Student: This site on gluconokinase from Pseudomonadota mixes greasy methionine, leucine and proline side chains with charged arginine and aspartate. How does a binder cover the nonpolar parts while accommodating the charges beside them? The starting point is a 65-residue minibinder.

Target sequence: MQNAFEGVDANSWVHGSGAVSPVIVMGVSGCGKTTLGSALAERLNATFLDADDFHPEANVAKMRAGMPLSDVDRAPWLSALNRELRTRSAAGEAVVLACSALKKNYRAAISADLAQAHWIFLDGSFELIAARMRARPNHYMPESLLRSQFEALERPADAMTISIALSAAEQVDAALRGLQRHSPD

Starting binder sequence: MEELIDEVIVEYNGKEYTVEVYMLDDERVKLSYENKERTVSAILYLEVDEKLYEAAKEVVEEALK

The predicted pose of the binder on its target:
């Protein structure tokens, strides 16, 4: 029996110029962006990208020195992500990007001058994420760090929202179904 | 007061070393191995696993010099 998702692939997102719309998975730290993003990329035969790999050296140096990043520091990082997405889209390459992208203006910068981008918001309550982090052996996130993530989060109005209460497989299935419904015409 | 929140296992020259991670405040964590330590941003710890590992490895390398 064929896979129920056999009809969903990157070709359904191709524009007249041959450009392909990227998929961006967002949410707070600990919500499973990388797990969903990489699994989804496999199902779509797309390249998986992690936004944290694109920080300029100056930002990495600040973070390694224990310094916070300002919005001025973030601007070149967001520009690099946008440039990466635009370049691959124009080349016809399907991409799934994992990026926290907690604020509206970050999301606007990431998708600037793209004909279309498919935003997926992995949604989970503070309590659910905190409980999952506590259950991990020899690794957990202090609640104060998680709380600051939720305080920074400006919930997207027009993203596909997927609950983290779903299993990993159910999350992938939901993402695929949502992407199929939003294929460009 | 510093709170131990994690451990990073680092491989160096075929051996494994345990680097302790302490919460300093909402913006900073400390990587510690023996008599060497390094403070990094909480964002590095939360989001940039590969760079966290590299920083932890450097602490081990400094301790073993």
């Amino acid at each position: 029996m064929q896979n129920a998702f056999e009809g969903v692939d990157a070709n359904s997102w191709v524009h007249g110029s041959g450009a392909v719309s990227p998929v961006i998975v967002m949410g707070v730290s600990g919500c499973g962006k990388t797990t969903l993003g990489s699994a989804l990329a496999e199902r779509l035969n797309a390249t998986f990208l992690d936004a944290d790999d694109f920080h300029p050296e100056a930002n990495v140096a600040k973070m390694r020195a224990g310094m916070p990043l300002s919005d001025v520091d973030r601007a070149p990082w967001l520009s690099a992500l946008n440039r990466e997405l635009r370049t691959r889209s124009a080349a016809g390459e399907a991409v799934v990007l994992a990026c926290s992208a907690l604020k509206k203006n970050y999301r606007a910068a990431i998708s600037a001058d793209l004909a279309q981008a498919h935003w997926i918001f992995l949604d989970g309550s503070f309590e659910l994420i905190a409980a999952r982090m506590r259950a991990r052996p020899n690794h957990y996130m202090p609640e104060s760090l998680l709380r600051s993530q939720f305080e920074a989060l400006e919930r997207p109005a027009d993203a596909m929202t997927i609950s983290i209460a779903l299993s990993a497989a159910e999350q992938v299935d939901a993402a695929l179904r949502g992407l199929q419904r939003h294929s460009p015409d | 007061m510093e709170e131990l929140i994690d451990e990073v296992i680092v491989e160096y020259n075929g051996k494994e070393y345990t680097v302790e991670v302490y919460m300093l405040d909402d913006e900073r964590v400390k990587l510690s191995y023996e008599n060497k330590e390094r403070t990094v941003s909480a964002i590095l710890y939360l989001e940039v696993d590969e760079k966290l590992y590299e920083a932890a490895k450097e602490v081990v390398e400094e301790a073993l010099k």

Tutor: All structures and binding changes here come from computation, not experiment. At the start, binder M23, A42 and L46 lie against target L145, while binder S41, L44 and V48 surround target M63. Binder E54 and E58 form salt bridges with target R64.

Student: Mutations are always in the binder, then. What does the first step, M23F/V40T/A42I, do?

Tutor: Predicted binding is greatly reduced, so the starting design stays. Originally, binder M23 and A42 meet target L145, and binder V40 rests on target R64. The variant has no reliable bound arrangement. Two larger side chains may crowd the leucine, or threonine may be too polar for its spot, but these effects cannot be separated.

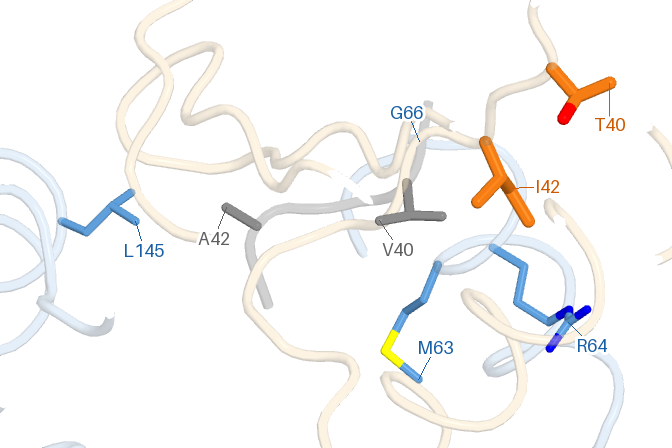
A42I and V40T overlaid on the earlier pose near target M63, R64, G66 and L145, with old side chains gray, new ones orange and target residues blue. In every panel, a dashed line is a polar contact in that particular model; the text counts only contacts that most of the models share.

Student: What about M23L/E47N/V48L?

Tutor: Predicted binding is much stronger, making this the best design so far. Binder E47 puts a negative charge near target D52. Neutral N47 plausibly relieves that repulsion, and it hydrogen-bonds to target S29 in place of S100. The leucines keep their predecessors' partners: target P142 and L145 for binder L23, and target D52 and M63 for binder L48. Elsewhere, binder E27 gains contact with target P68, and hydrogen bonds around target H139 and Y140 rearrange. All three mutations carry forward, with no way to credit just one.

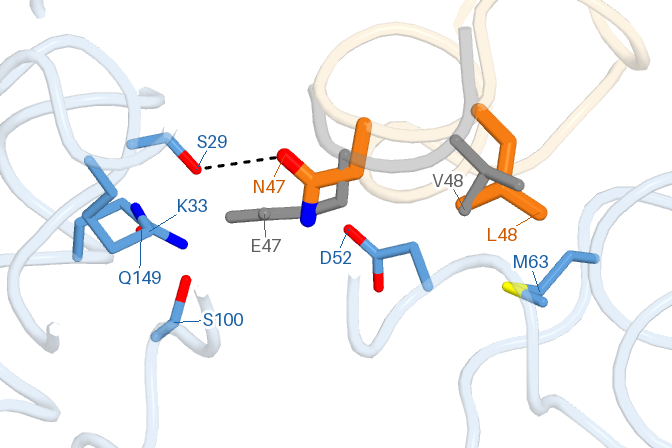
E47N and V48L with target S29, K33, D52, M63, S100 and Q149.

Student: How does N47F/D49P fare?

Tutor: It is predicted to diminish binding sharply and is dropped. Binder F47 lies against target S29 and D52, but cannot make asparagine's hydrogen bond. Binder D49 only grazes target H139, and proline there has no lasting contact. A nonpolar ring may suit this polar patch poorly, though proline could also strain the backbone.

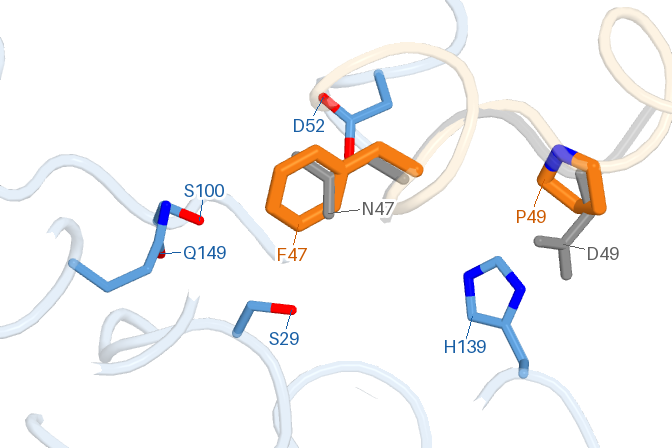
N47F and D49P with target S29, D52, S100, H139 and Q149.

Student: And A55V?

Tutor: Predicted binding is improved, and V55 joins the best design so far. Alanine, on the binder's second helix, scarcely reaches target R64, whereas valine rests against it. Arginine has a hydrocarbon stem below its charged tip, and the extra methyl groups probably cover it better. The gain comes despite binder E27 losing its hold on target P68.

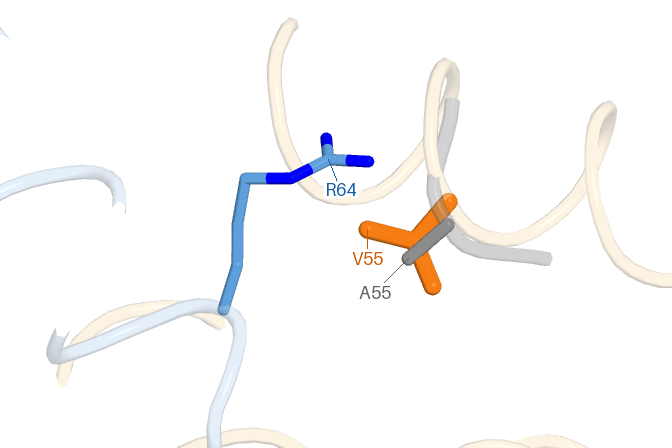
A55V beside target R64.

Student: What happens with T39I?

Tutor: Predicted binding is essentially unchanged, so T39 stays. On the binder's fourth strand, threonine and isoleucine alike only brush target R64, A65 and G66. Added hydrophobic surface seems to offer little when it makes no closer contact.

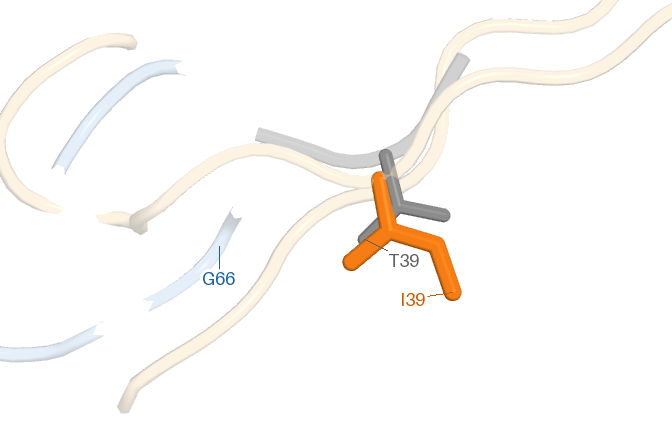
T39I beside target G66.

Student: What does the step D26L/R28T/K51V give?

Tutor: Far weaker predicted binding, and none of it is kept. Beforehand, binder D26 skims target S144, L145 and S148 from a loop, binder R28 skims target G66 from the third strand, and binder K51 leans on target V60 from the second helix. The variant cannot be placed with confidence. K51 has the firmest contact to lose, but this step alone cannot assign blame.

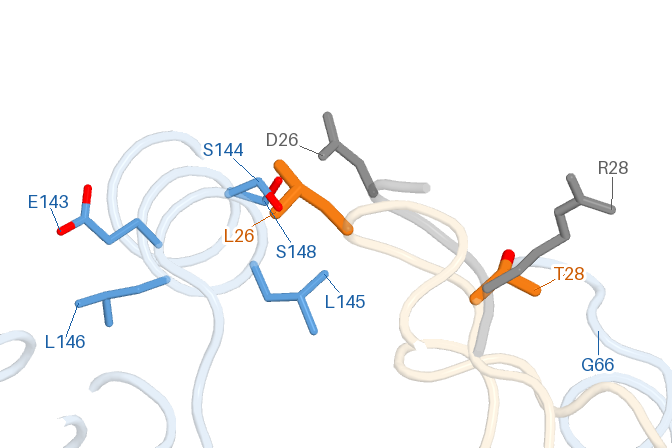
D26L and R28T overlaid on the earlier pose near target G66, E143, S144, L145, L146 and S148.

Student: And just D26L/K51V?

Tutor: Again predicted binding is greatly reduced, and the pair is discarded. Keeping binder R28, with its light touch on target G66, does not restore a dependable complex. The loss therefore does not require R28T.

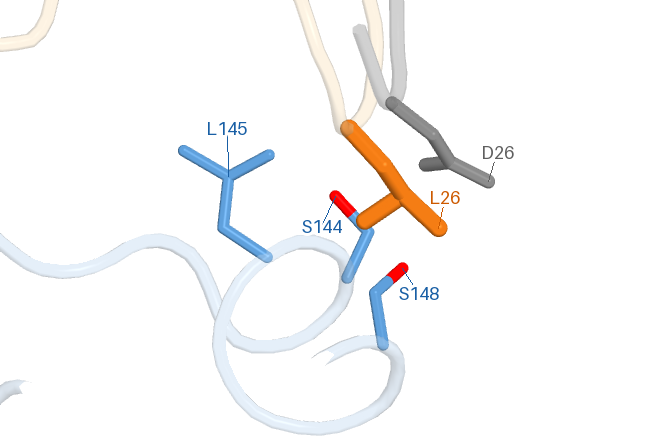
D26L overlaid on the earlier pose near target S144, L145 and S148.

Student: What about K51V alone?

Tutor: By itself it is predicted to diminish binding severely, so K51 stays. No convincing pose remains, and this mutation is enough to account for the previous two losses. Lysine's long, flexible chain may reach target V60 where a short, branched valine cannot. Valine is also less favorable in a helix, although the same helix accepts it at binder position 55.

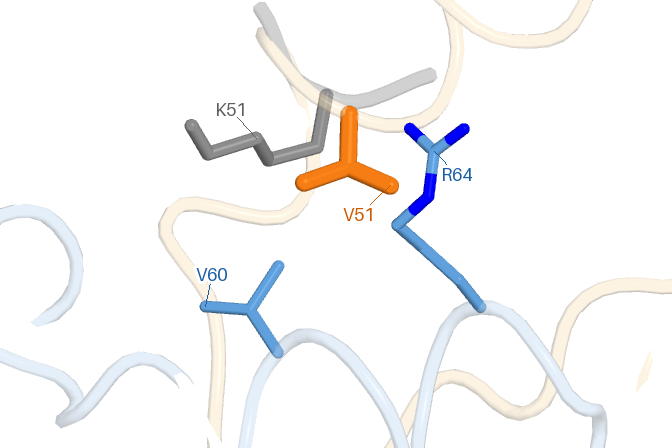
K51V overlaid on the earlier pose near target V60 and R64.

Student: How does L23Y/T39F/L46E turn out?

Tutor: Predicted binding is much weaker, and the set is rejected. Binder L23 normally covers target P142 and L145, binder L46 covers target M141 and L145, and binder T39 is peripheral. The variant's placement is uncertain. Putting a charge against methionine and leucine is a likely cost, but either new ring could contribute.

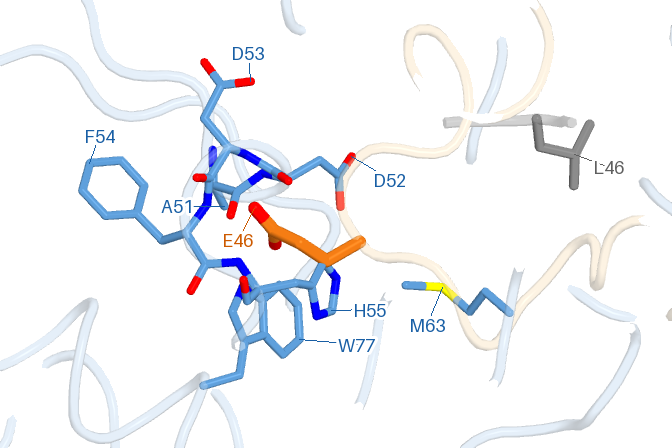
L46E overlaid on the earlier pose, with target A51, D52, D53, F54, H55, M63 and W77.

Student: What does I9K do?

Tutor: It leaves predicted binding about the same and is not adopted. Neither side chain at this position on the binder's first strand makes sustained contact with the target, which fits the lack of effect.

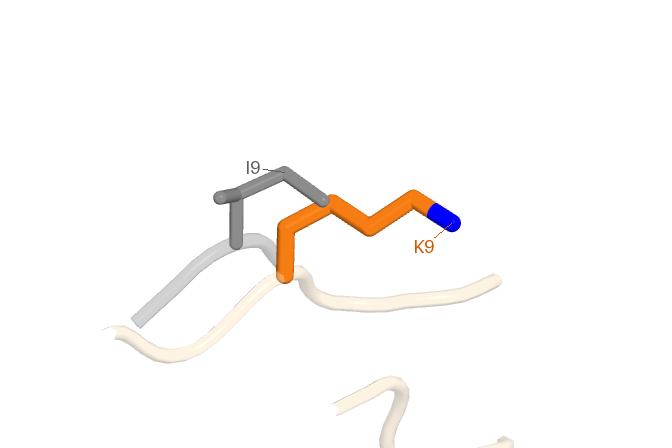
I9K, with no target residue near enough to be drawn.

Student: And E27K/K51G/E58R?

Tutor: This step is predicted to diminish binding greatly, so it is set aside. In the best design so far, binder E27 grazes target P68, binder K51 meets target V60, and binder E58 pairs with target R64. The variant has no trustworthy pose. Glycine removes a side chain already shown to matter, and arginine replaces a salt bridge partner with a like charge. Either could be costly.

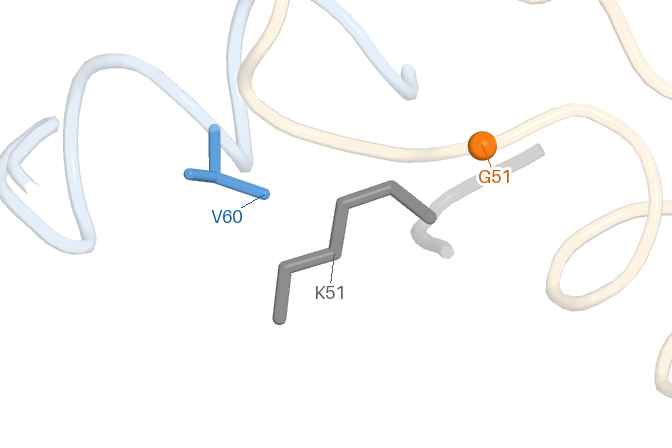
K51G overlaid on the earlier pose near target V60.

Student: What comes of K65Q?

Tutor: There is no appreciable change in predicted binding, and K65 remains. This is the binder's C-terminal residue, and neither lysine nor glutamine engages the target steadily.

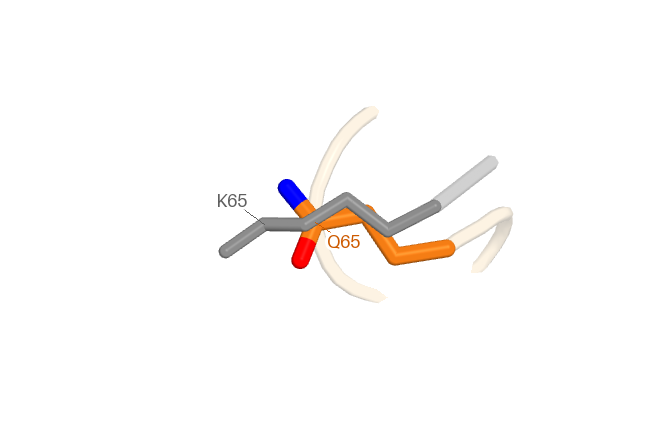
K65Q, with no target residue close enough to show.

Student: How about V40N/L48K/E54A?

Tutor: Predicted binding is sharply reduced, and nothing carries forward. Before the change, binder V40 and E54 hold target R64 through packing and a salt bridge, while binder L48 sits against target D52 and M63. Afterward, no clear binding mode emerges. Two nonpolar side chains become polar or charged and an acid disappears, so the damage may have several sources.

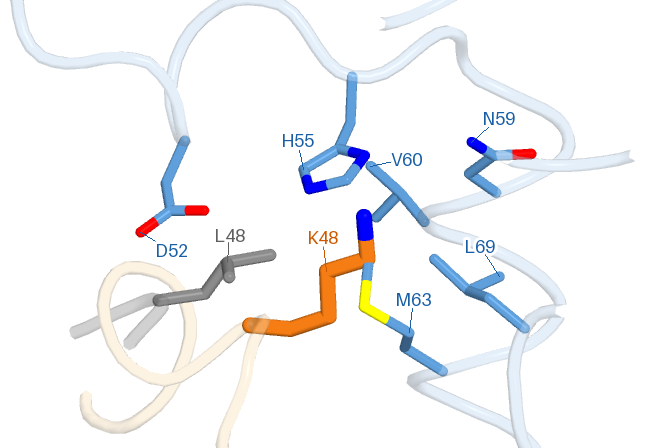
L48K overlaid on the earlier pose near target D52, H55, N59, V60, M63 and L69.

Student: What is the result of D26L/E34G?

Tutor: Predicted binding holds roughly level, so the best design so far stands. Binder L26 settles against target S144, which aspartate only skims, and binder E27 regains target P68, yet these contacts bring no clear benefit. Binder position 34, in a loop, has no persistent target contact as either residue. D26L thus looks tolerable, consistent with K51V driving the earlier losses.

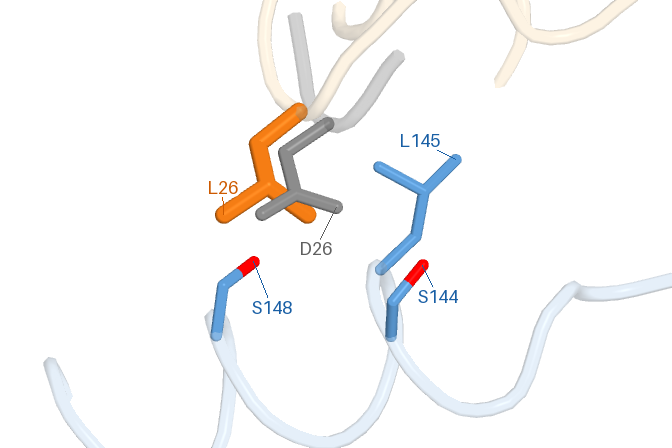
D26L with target S144, L145 and S148.

Student: And E34G/I43E?

Tutor: The pair is predicted to boost binding, and both mutations enter the best design so far. Binder I43, on the first helix, hardly reaches target M63 and Q149. Glutamate there lies along target M63 and forms a salt bridge with target R74, offering methylene groups to one and a negative charge to the other. Binder G34 still has no regular partner and was also present in the neutral step before, so I43E is the likelier cause, though it is not tested alone.

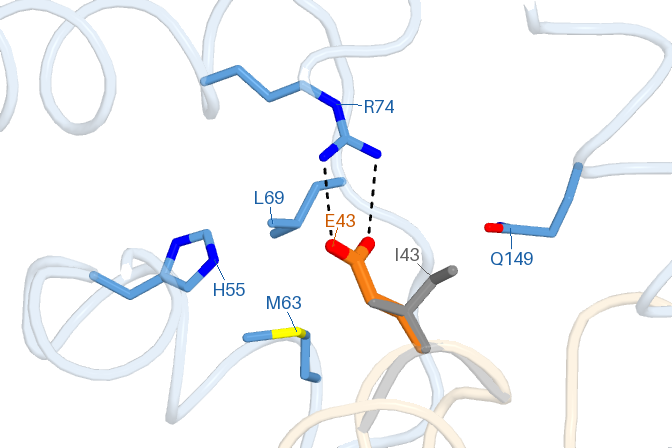
I43E with target H55, M63, L69, R74 and Q149.

Student: What does S41V/Y45D do?

Tutor: Predicted binding becomes far weaker, and the pair is dropped. Binder S41 shares a backbone-to-backbone hydrogen bond with target M63, while binder Y45 rests on target H139 and hydrogen-bonds to the backbone of target Y140. In the variant, the binder shifts and both bonds are gone. Its V41 touches target M63, G66, M67 and P68, and its D45 meets target W77, S100 and Y106 and bonds to the backbone of target L102. Binder L23 also loses target P142. The new contacts apparently fail to make up for the old ones.

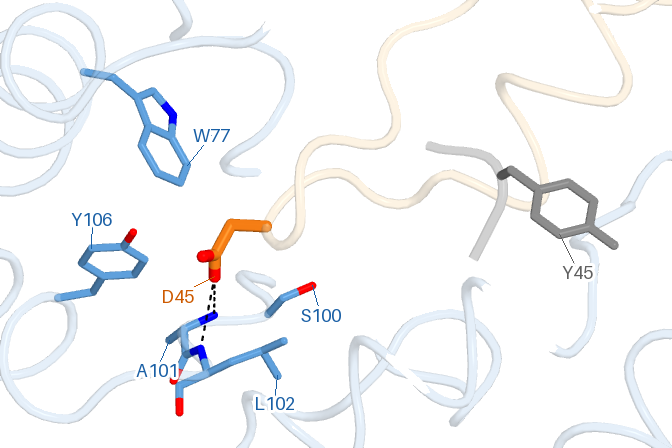
Y45D with target W77, S100, A101, L102 and Y106, the old binder overlaid on the new pose.

Student: And V40Q/L44D?

Tutor: Predicted binding is heavily reduced, and neither mutation is kept. Binder V40 and L44 both lie against target R64, with L44 also covering target M63, and the variant has no well-defined pose. An aspartate near arginine might look attractive, but it probably cannot replace leucine's nonpolar surface. Glutamine may share the blame.

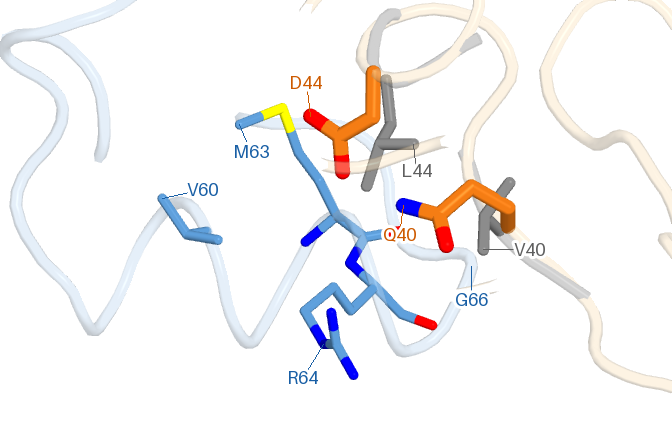
L44D and V40Q overlaid on the earlier pose near target V60, M63, R64 and G66.

Student: Which design is best overall?

Tutor: The one carrying M23L/E34G/I43E/E47N/V48L/A55V. Its predicted binding is much stronger than that of the start, and its interface is modelled with confidence.

Final binder sequence: MEELIDEVIVEYNGKEYTVEVYLLDDERVKLSYGNKERTVSAELYLNLDEKLYEVAKEVVEEALK

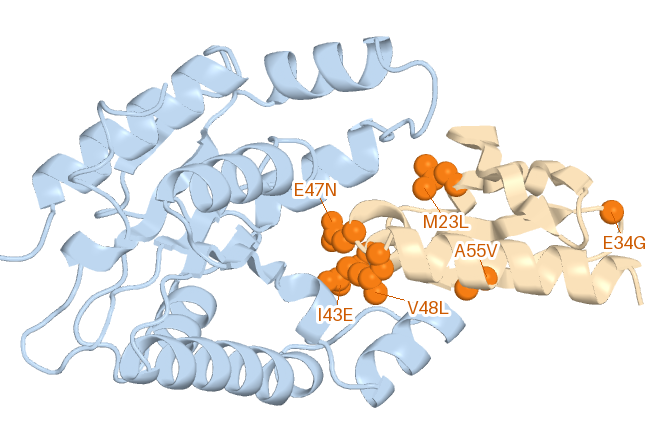
The whole final complex, with the target pale blue, the binder pale orange and side chains that differ from the start as orange spheres.

Student: So what does this target want from a binder?

Tutor: The predictions favor nonpolar cover over two patches. Binder L23, A42 and L46 meet the patch formed by target M141, P142 and L145, while binder V40, L44, L48 and V55 gather around target M63 and R64. Single mutations give the clearest evidence, supporting valine over alanine at binder position 55 and a long lysine over valine at 51, against target V60.

Around that core, they favor matched polar partners: binder E54 and E58 for target R64, binder E43 for target R74, and a neutral hydrogen-bonding residue at binder position 47, near target S29 and D52. The best design also keeps binder S41 bonded to the backbone of target M63, and binder Y45 against target H139 and Y140.

They argue against charges at binder positions 44, 46 and 48, polar residues at 40, aromatic rings at 23 and 47, and removal of the acids beside target R64, although those warnings all come from combined mutations. Changes at the fringe or away from the interface, as at binder positions 9, 39 and 65, do little for predicted binding.